User: The target is a bacterial polymerase nucleotidyl transferase domain-containing protein.

Target sequence: MDKAKIETILKELKERLTEIYGEDLIEIVLYGSYARGEASEDSDIDIFVLLKKVKNPFKERQKFAQIVWELSLKNDIVISALPVEYEQFQNKSLPIFCQAREEGVMI

Starting minibinder: MRERVFEALLRIAERFKDSQVNPDVRFALLLARRTNDVDRIERKIKEQFSFFFEYGESDEEYREAFREVLEAIRAQ

Structure prediction before any mutation:
């Protein structure tokens, strides 16, 4: 996937998420193979959606799941978008959070 | 083989269309469209399941949907 095309898709995703969340949306963090520059044709796009507050990540994901599905189909890609409370992202020792803090690219 | 996995996942997605687990089934569909590697599909889905177990609250519906997705993938 062309780097410029990925950036365009993520810009649209950020715009749609901003419509939903406004100021509650703190950041969108790209992590995984695309962030490391190691992505192949088959790679999914891995994203954390950092929000001020997330009480139930399953219910939070429902708010944007259709958008992620539509963008994935429209562009023939796989997007993994997971909602995470910003303070938990910064403070928890989960390996995936640590990796994203070290190598992640803010969108 | 990919057509059978895809068709099975479509049926699962329809059954769970109003469920909070539906995005996970749709994620599996997107993967199955792009690769013939059943083991890779299974690994990616297990990673997503583990995230929600560790970070979120899981329930029996989520466990059932996960089990059905894995069974559909393994039936190849």
């Amino acid at each position: 996937m062309d780097k410029a095309k990925i950036e365009t898709i993520l810009k649209e995703l950020k715009e749609r998420l901003t419509e939903i969340y406004g100021e509650d949306l703190i950041e969108i963090v790209l992590y995984g193979s695309y962030a490391r520059g190691e992505a192949s044709e088959d790679s999914d796009i891995d994203i954390f959606v950092l929000l001020k507050k997330v009480k139930n990540p399953f219910k939070e994901r429902q708010k944007f799941a259709q958008i992620v599905w539509e963008l994935s189909l429209k562009n023939d890609i796989v997007i993994s978008a997971l909602p995470v409370e910003y303070e938990q992202f910064q403070n928890k020792s989960l390996p995936i959070f640590c990796q994203a803090r070290e190598e992640g690219v803010m969108i | 083989m990919r057509e059978r996995v895809f068709e099975a996942l479509l049926r699962i997605a329809e059954r769970f269309k109003d469920s909070q687990v539906n995005p996970d089934v749709r994620f599996a569909l997107l993967l199955a469209r792009r690769t013939n590697d059943v083991d890779r599909i299974e690994r990616k889905i297990k990673e997503q399941f583990s995230f929600f177990f560790e970070y979120g609250e899981s329930d029996e519906e989520y466990r059932e949907a996960f089990r059905e997705v894995l069974e559909a993938i393994r039936a190849q």

Model: All structures and effects on binding here are computed, not measured.

User: What does Y62N do in the binder's helix 4?

Model: The mutant is predicted to bind more tightly, so N62 is kept. Both side chains rest against target F58. Elsewhere, binder L29, R33 and F49 gain contacts with target W69, L73 and F58, respectively, while a few others lapse. The benefit may therefore be indirect.

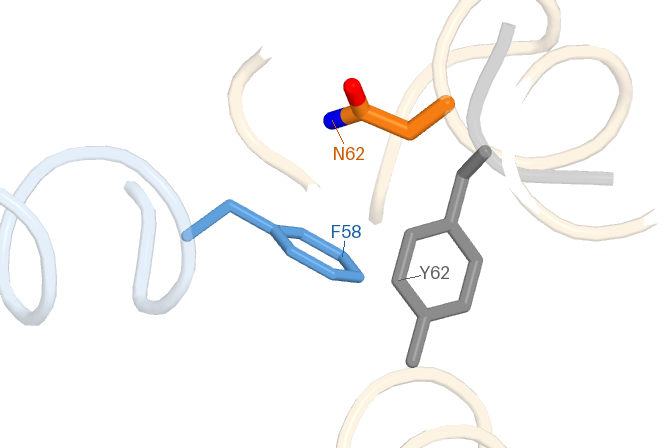
Y62N beside target F58, with the old side chain gray, the new one orange and target residues blue. Only one of the repeated predictions is pictured each time, with dashes for its possible hydrogen bonds; the text goes by what most predictions agree on, which may be fewer bonds.

User: What about R34E in helix 2?

Model: Predicted affinity is lower than for the best design so far. The arginine hydrogen-bonds to the backbone of target E41 and D76. Glutamate loses those bonds and puts a negative charge near D76, which probably repels it.

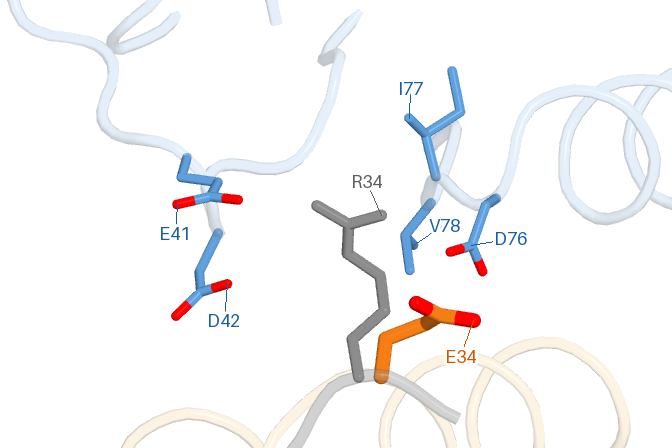
R34E with target E41, D76 and V78.

User: Suppose R40Y, E54K and Y55K go into helix 3 together?

Model: This mutant underperforms in silico. Y40 trades a hydrogen bond to the target's D42 backbone for bonds to its D44. Neither lysine holds a steady contact, whereas E54 touched target L94 and Y55 lay against target P57, V84, Q88 and F97. Losing that largely nonpolar packing may hurt, but the substitutions cannot be judged separately.

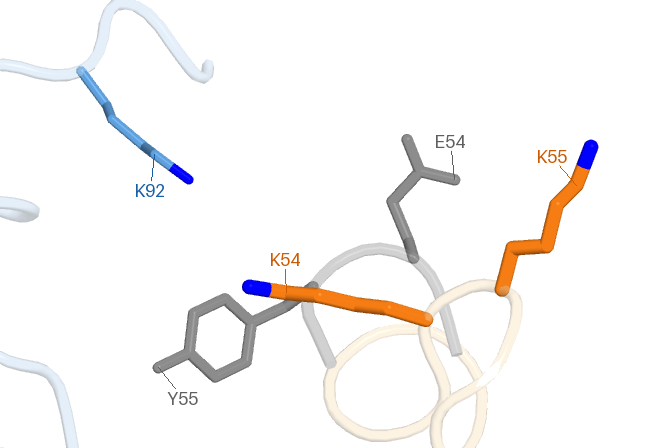
Y55K and E54K near target K92, with the old binder laid onto the new pose.

User: And R26M and R34K in helix 2, with F52M in helix 3?

Model: Predicted affinity is higher, and all three carry forward. M26 gives up arginine's hydrogen bond to target Q66, keeps W69 and adds A65, a nonpolar surface suited to methionine. K34 forms a salt bridge and a backbone hydrogen bond with target D76. M52 covers the same target residues as phenylalanine: P57, F58, R61, L82 and P83. No single substitution can be credited.

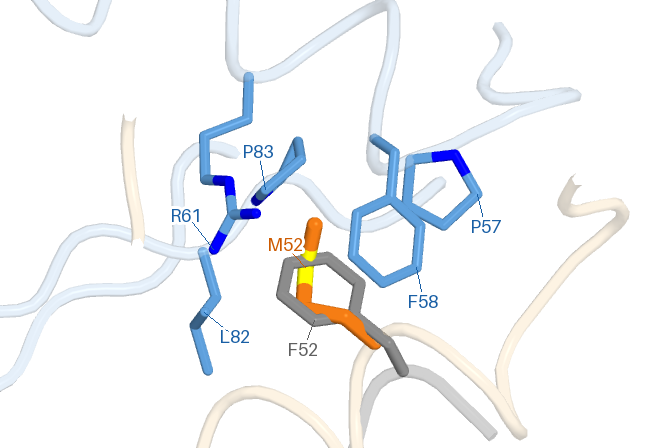
F52M among target P57, F58, R61, L82 and P83.

User: How does D24E in helix 2 fare?

Model: It is predicted to bind more weakly. Glutamate keeps the salt bridge to target R61 and also reaches F58, but binder S19 and Q20 lose contacts with the target. The longer side chain may displace their loop.

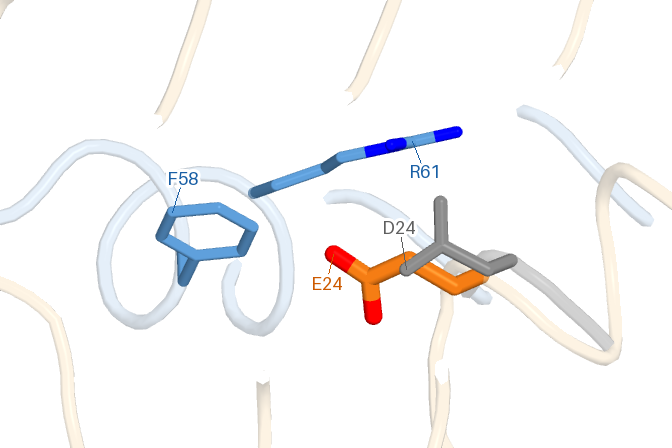
D24E with target F58 and R61.

User: What happens with R33I, in the same helix?

Model: The mutant underperforms in silico. Arginine lies along target L73 and pairs with D76, while isoleucine only grazes W69 and L73. The position seems to need reach and a positive charge.

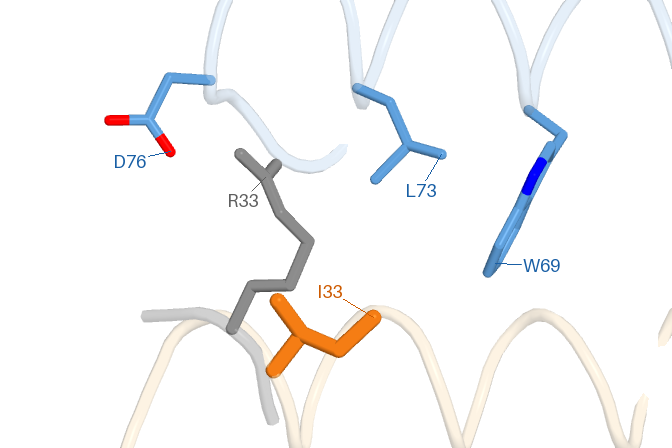
R33I with target W69, L73 and D76.

User: What about E57Y, in the loop after helix 3?

Model: Predicted affinity is about the same, so E57 stays. Tyrosine settles against target N56, P57 and F58, where glutamate makes only glancing contact. However, binder M52 loses target L82 and P83, which may cancel the gain.

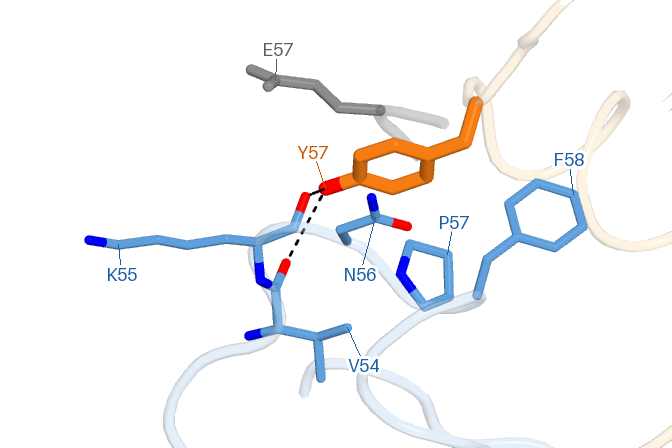
E57Y beside target N56, P57 and F58.

User: And L31I in helix 2?

Model: It performs comparably in silico and is not adopted. Leucine sits against target V78, which isoleucine merely brushes, suggesting that this contact contributes little.

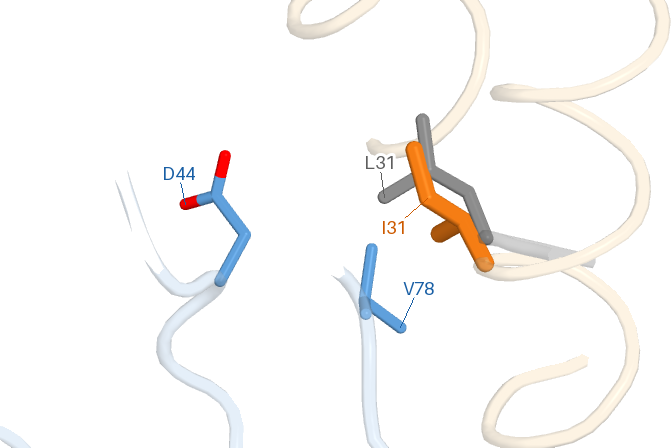
L31I with target D44 and V78.

User: What does S19P do in the loop before helix 2?

Model: The mutant is predicted to bind far more weakly. The serine's backbone hydrogen bond to target Q62 disappears, and neighboring Q20 stops packing against target F58, K59 and Q62. Proline lacks a backbone NH and restricts the chain, so it probably reshapes the loop.

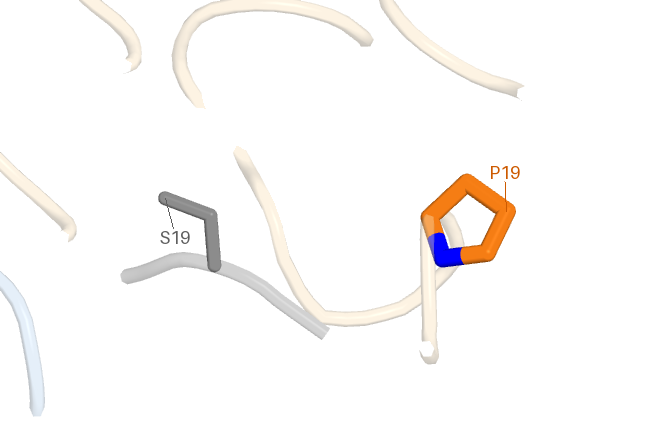
S19P, with the old binder laid onto the new pose and no target residue close enough to draw.

User: How about K44R in helix 3?

Model: It outperforms the best design so far in silico, and R44 is retained. Lysine pairs with target D44, whereas arginine forms salt bridges with both D44 and D46. Its broad charged group plausibly spans these acids better.

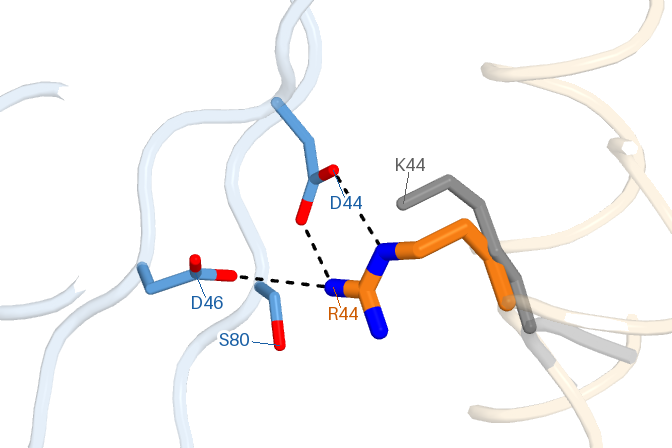
K44R with target D44, D46 and S80.

User: What about S58W, in the loop after helix 3?

Model: Predicted affinity is lower. Neither serine nor tryptophan touches the target consistently, so the contacts do not explain the drop.

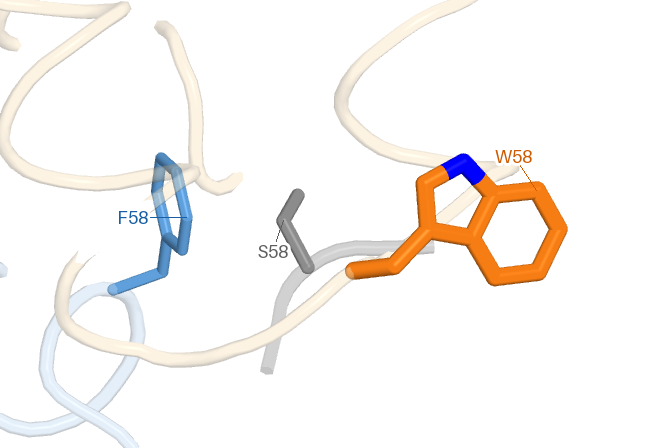
S58W near target F58.

User: And S58A at that position?

Model: It also underperforms in silico, although alanine gains a contact with target F58. Since both a large and a small replacement lose ground, serine may help shape the binder's own loop.

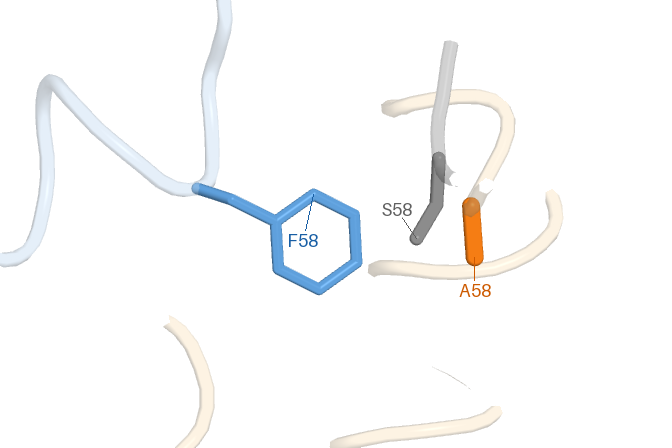
S58A near target F58.

User: What happens with V21P, in the loop before helix 2?

Model: Predicted affinity is much lower. Valine only skims target R61, and proline has no lasting contact. Binder S19 loses its bond to target Q62, and Q20 comes off target F58 and K59, so a distorted loop is the likely cause.

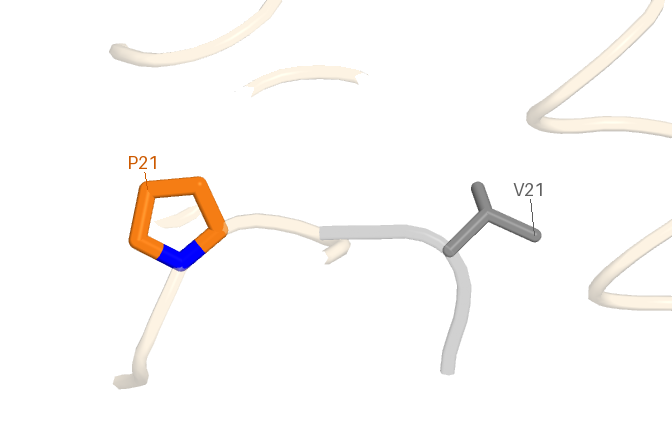
V21P, with the old binder laid onto the new pose and no target residue near enough to show.

User: How does Y55L in helix 3 compare?

Model: Predicted affinity is essentially unchanged, and Y55 stays. Leucine loses tyrosine's hydrogen bond to the target's E85 backbone, but still covers P57, V84 and F97 and bonds to Q88 through its own backbone. A nonpolar side chain appears sufficient.

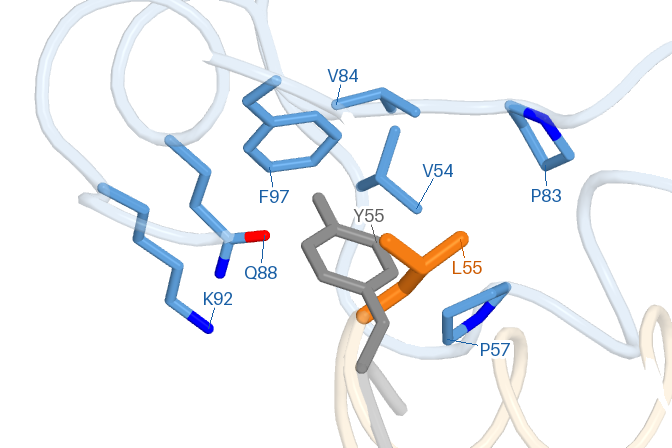
Y55L among target P57, V84, Q88 and F97.

User: What about K34F in helix 2?

Model: The mutant is predicted to bind much more weakly. Phenylalanine lies against target D76, I77 and V78, but cannot supply lysine's salt bridge or hydrogen bond to D76. Binder S19 and Q20 also lose contacts. Together with R34E, this suggests that the site wants a positive hydrogen-bond donor.

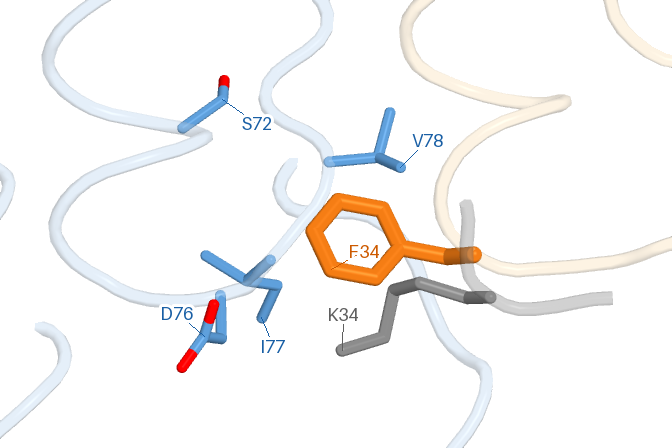
K34F with target D76, I77 and V78.

User: And Y55I in helix 3?

Model: It performs about equally in silico, so tyrosine remains. Isoleucine keeps target P57 and makes a backbone hydrogen bond to Q88, but gives up V84, E85 and F97. New target contacts from binder F53 and E57 may compensate.

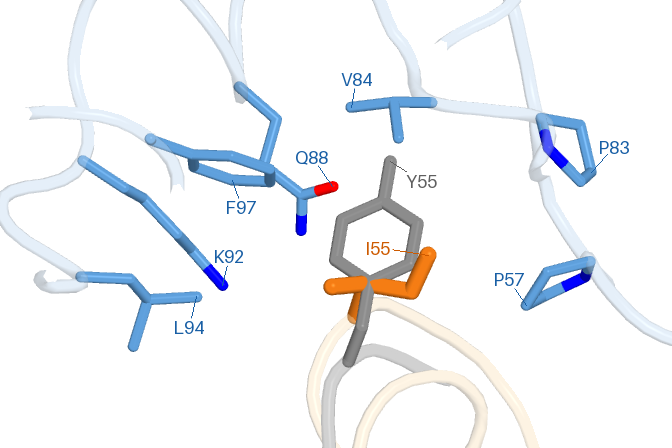
Y55I with target P57, V84, Q88 and F97.

User: What does N62Q do in helix 4?

Model: It underperforms by a wide margin in silico. Glutamine presses against target F58, which asparagine now hardly touches, while binder Q20, P23 and M26 lose contacts with target R61, Q62 and A65, respectively. As asparagine also beats tyrosine, a longer side chain here may shift how the binder sits.

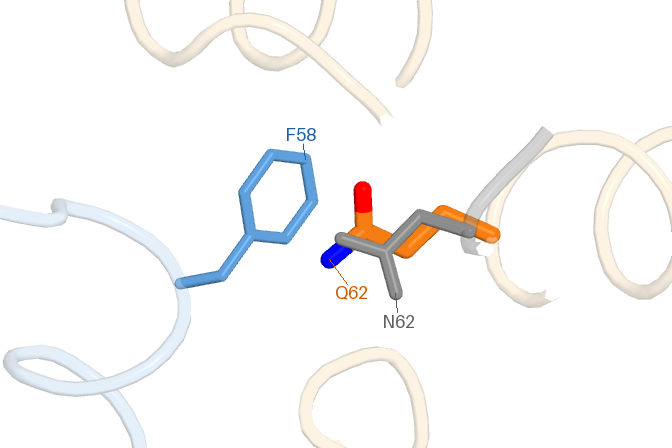
N62Q beside target F58.

User: What about R2K near the N-terminus, with D18G and Q20E in the loop before helix 2?

Model: Predicted affinity is far lower. Position 2 has no steady contact either way, and G18 loses a faint one with target Q62. Q20 lay against target F58, K59 and Q62 and bonded to R61 through its backbone, whereas E20 only grazes Q62. Disruption of this loop is a plausible cause, though no substitution is isolated.

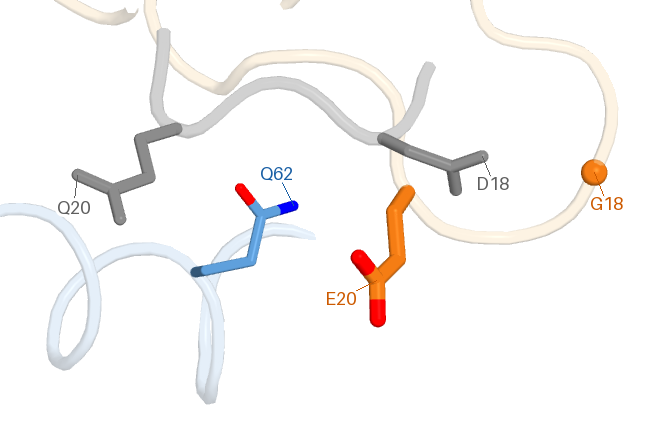
Q20E and D18G near target Q62, with the old binder laid onto the new pose.

User: Which design is best overall?

Model: The one carrying R26M, R34K, K44R, F52M and Y62N. It far outperforms the start in silico, and its interface is predicted with confidence.

Final sequence: MRERVFEALLRIAERFKDSQVNPDVMFALLLARKTNDVDRIERRIKEQFSFMFEYGESDEENREAFREVLEAIRAQ

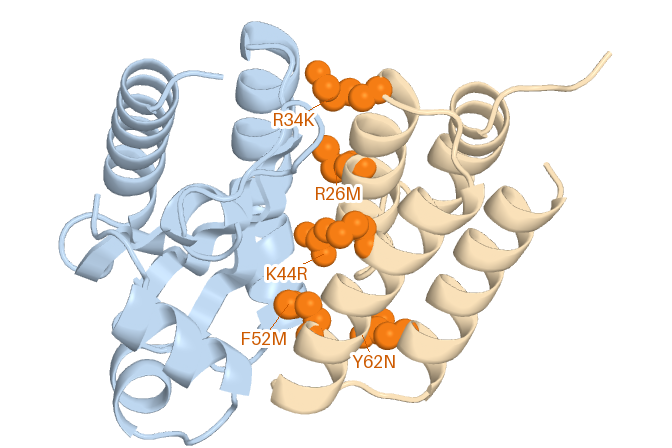
The final complex, with the target pale blue, the binder pale orange and side chains that differ from the start as orange spheres.

User: What does this target want from a binder?

Model: The predictions favor nonpolar packing flanked by matched charges. In the binder's helix 2, M26, L29 and L30 cover target W69, and F27 and L30 meet V78. In helix 3, F51, M52 and Y55 cover the surface around target P57, L82, V84 and F97, with leucine or isoleucine also tolerated at 55.

They favor long, positive side chains at binder positions 33 and 34 for target D76, arginine at 44 for target D44 and D46, and aspartate at 24 for target R61. The binder's S19 and Q20 are best left against the target's F58 to Q62 stretch, with serine kept at binder position 58 and asparagine at 62.

They disfavor proline at binder positions 19 and 21, an acid or aromatic ring at 34, isoleucine at 33, and longer replacements at 24 or 62. An added contact alone does not promise higher predicted affinity, especially when others are lost.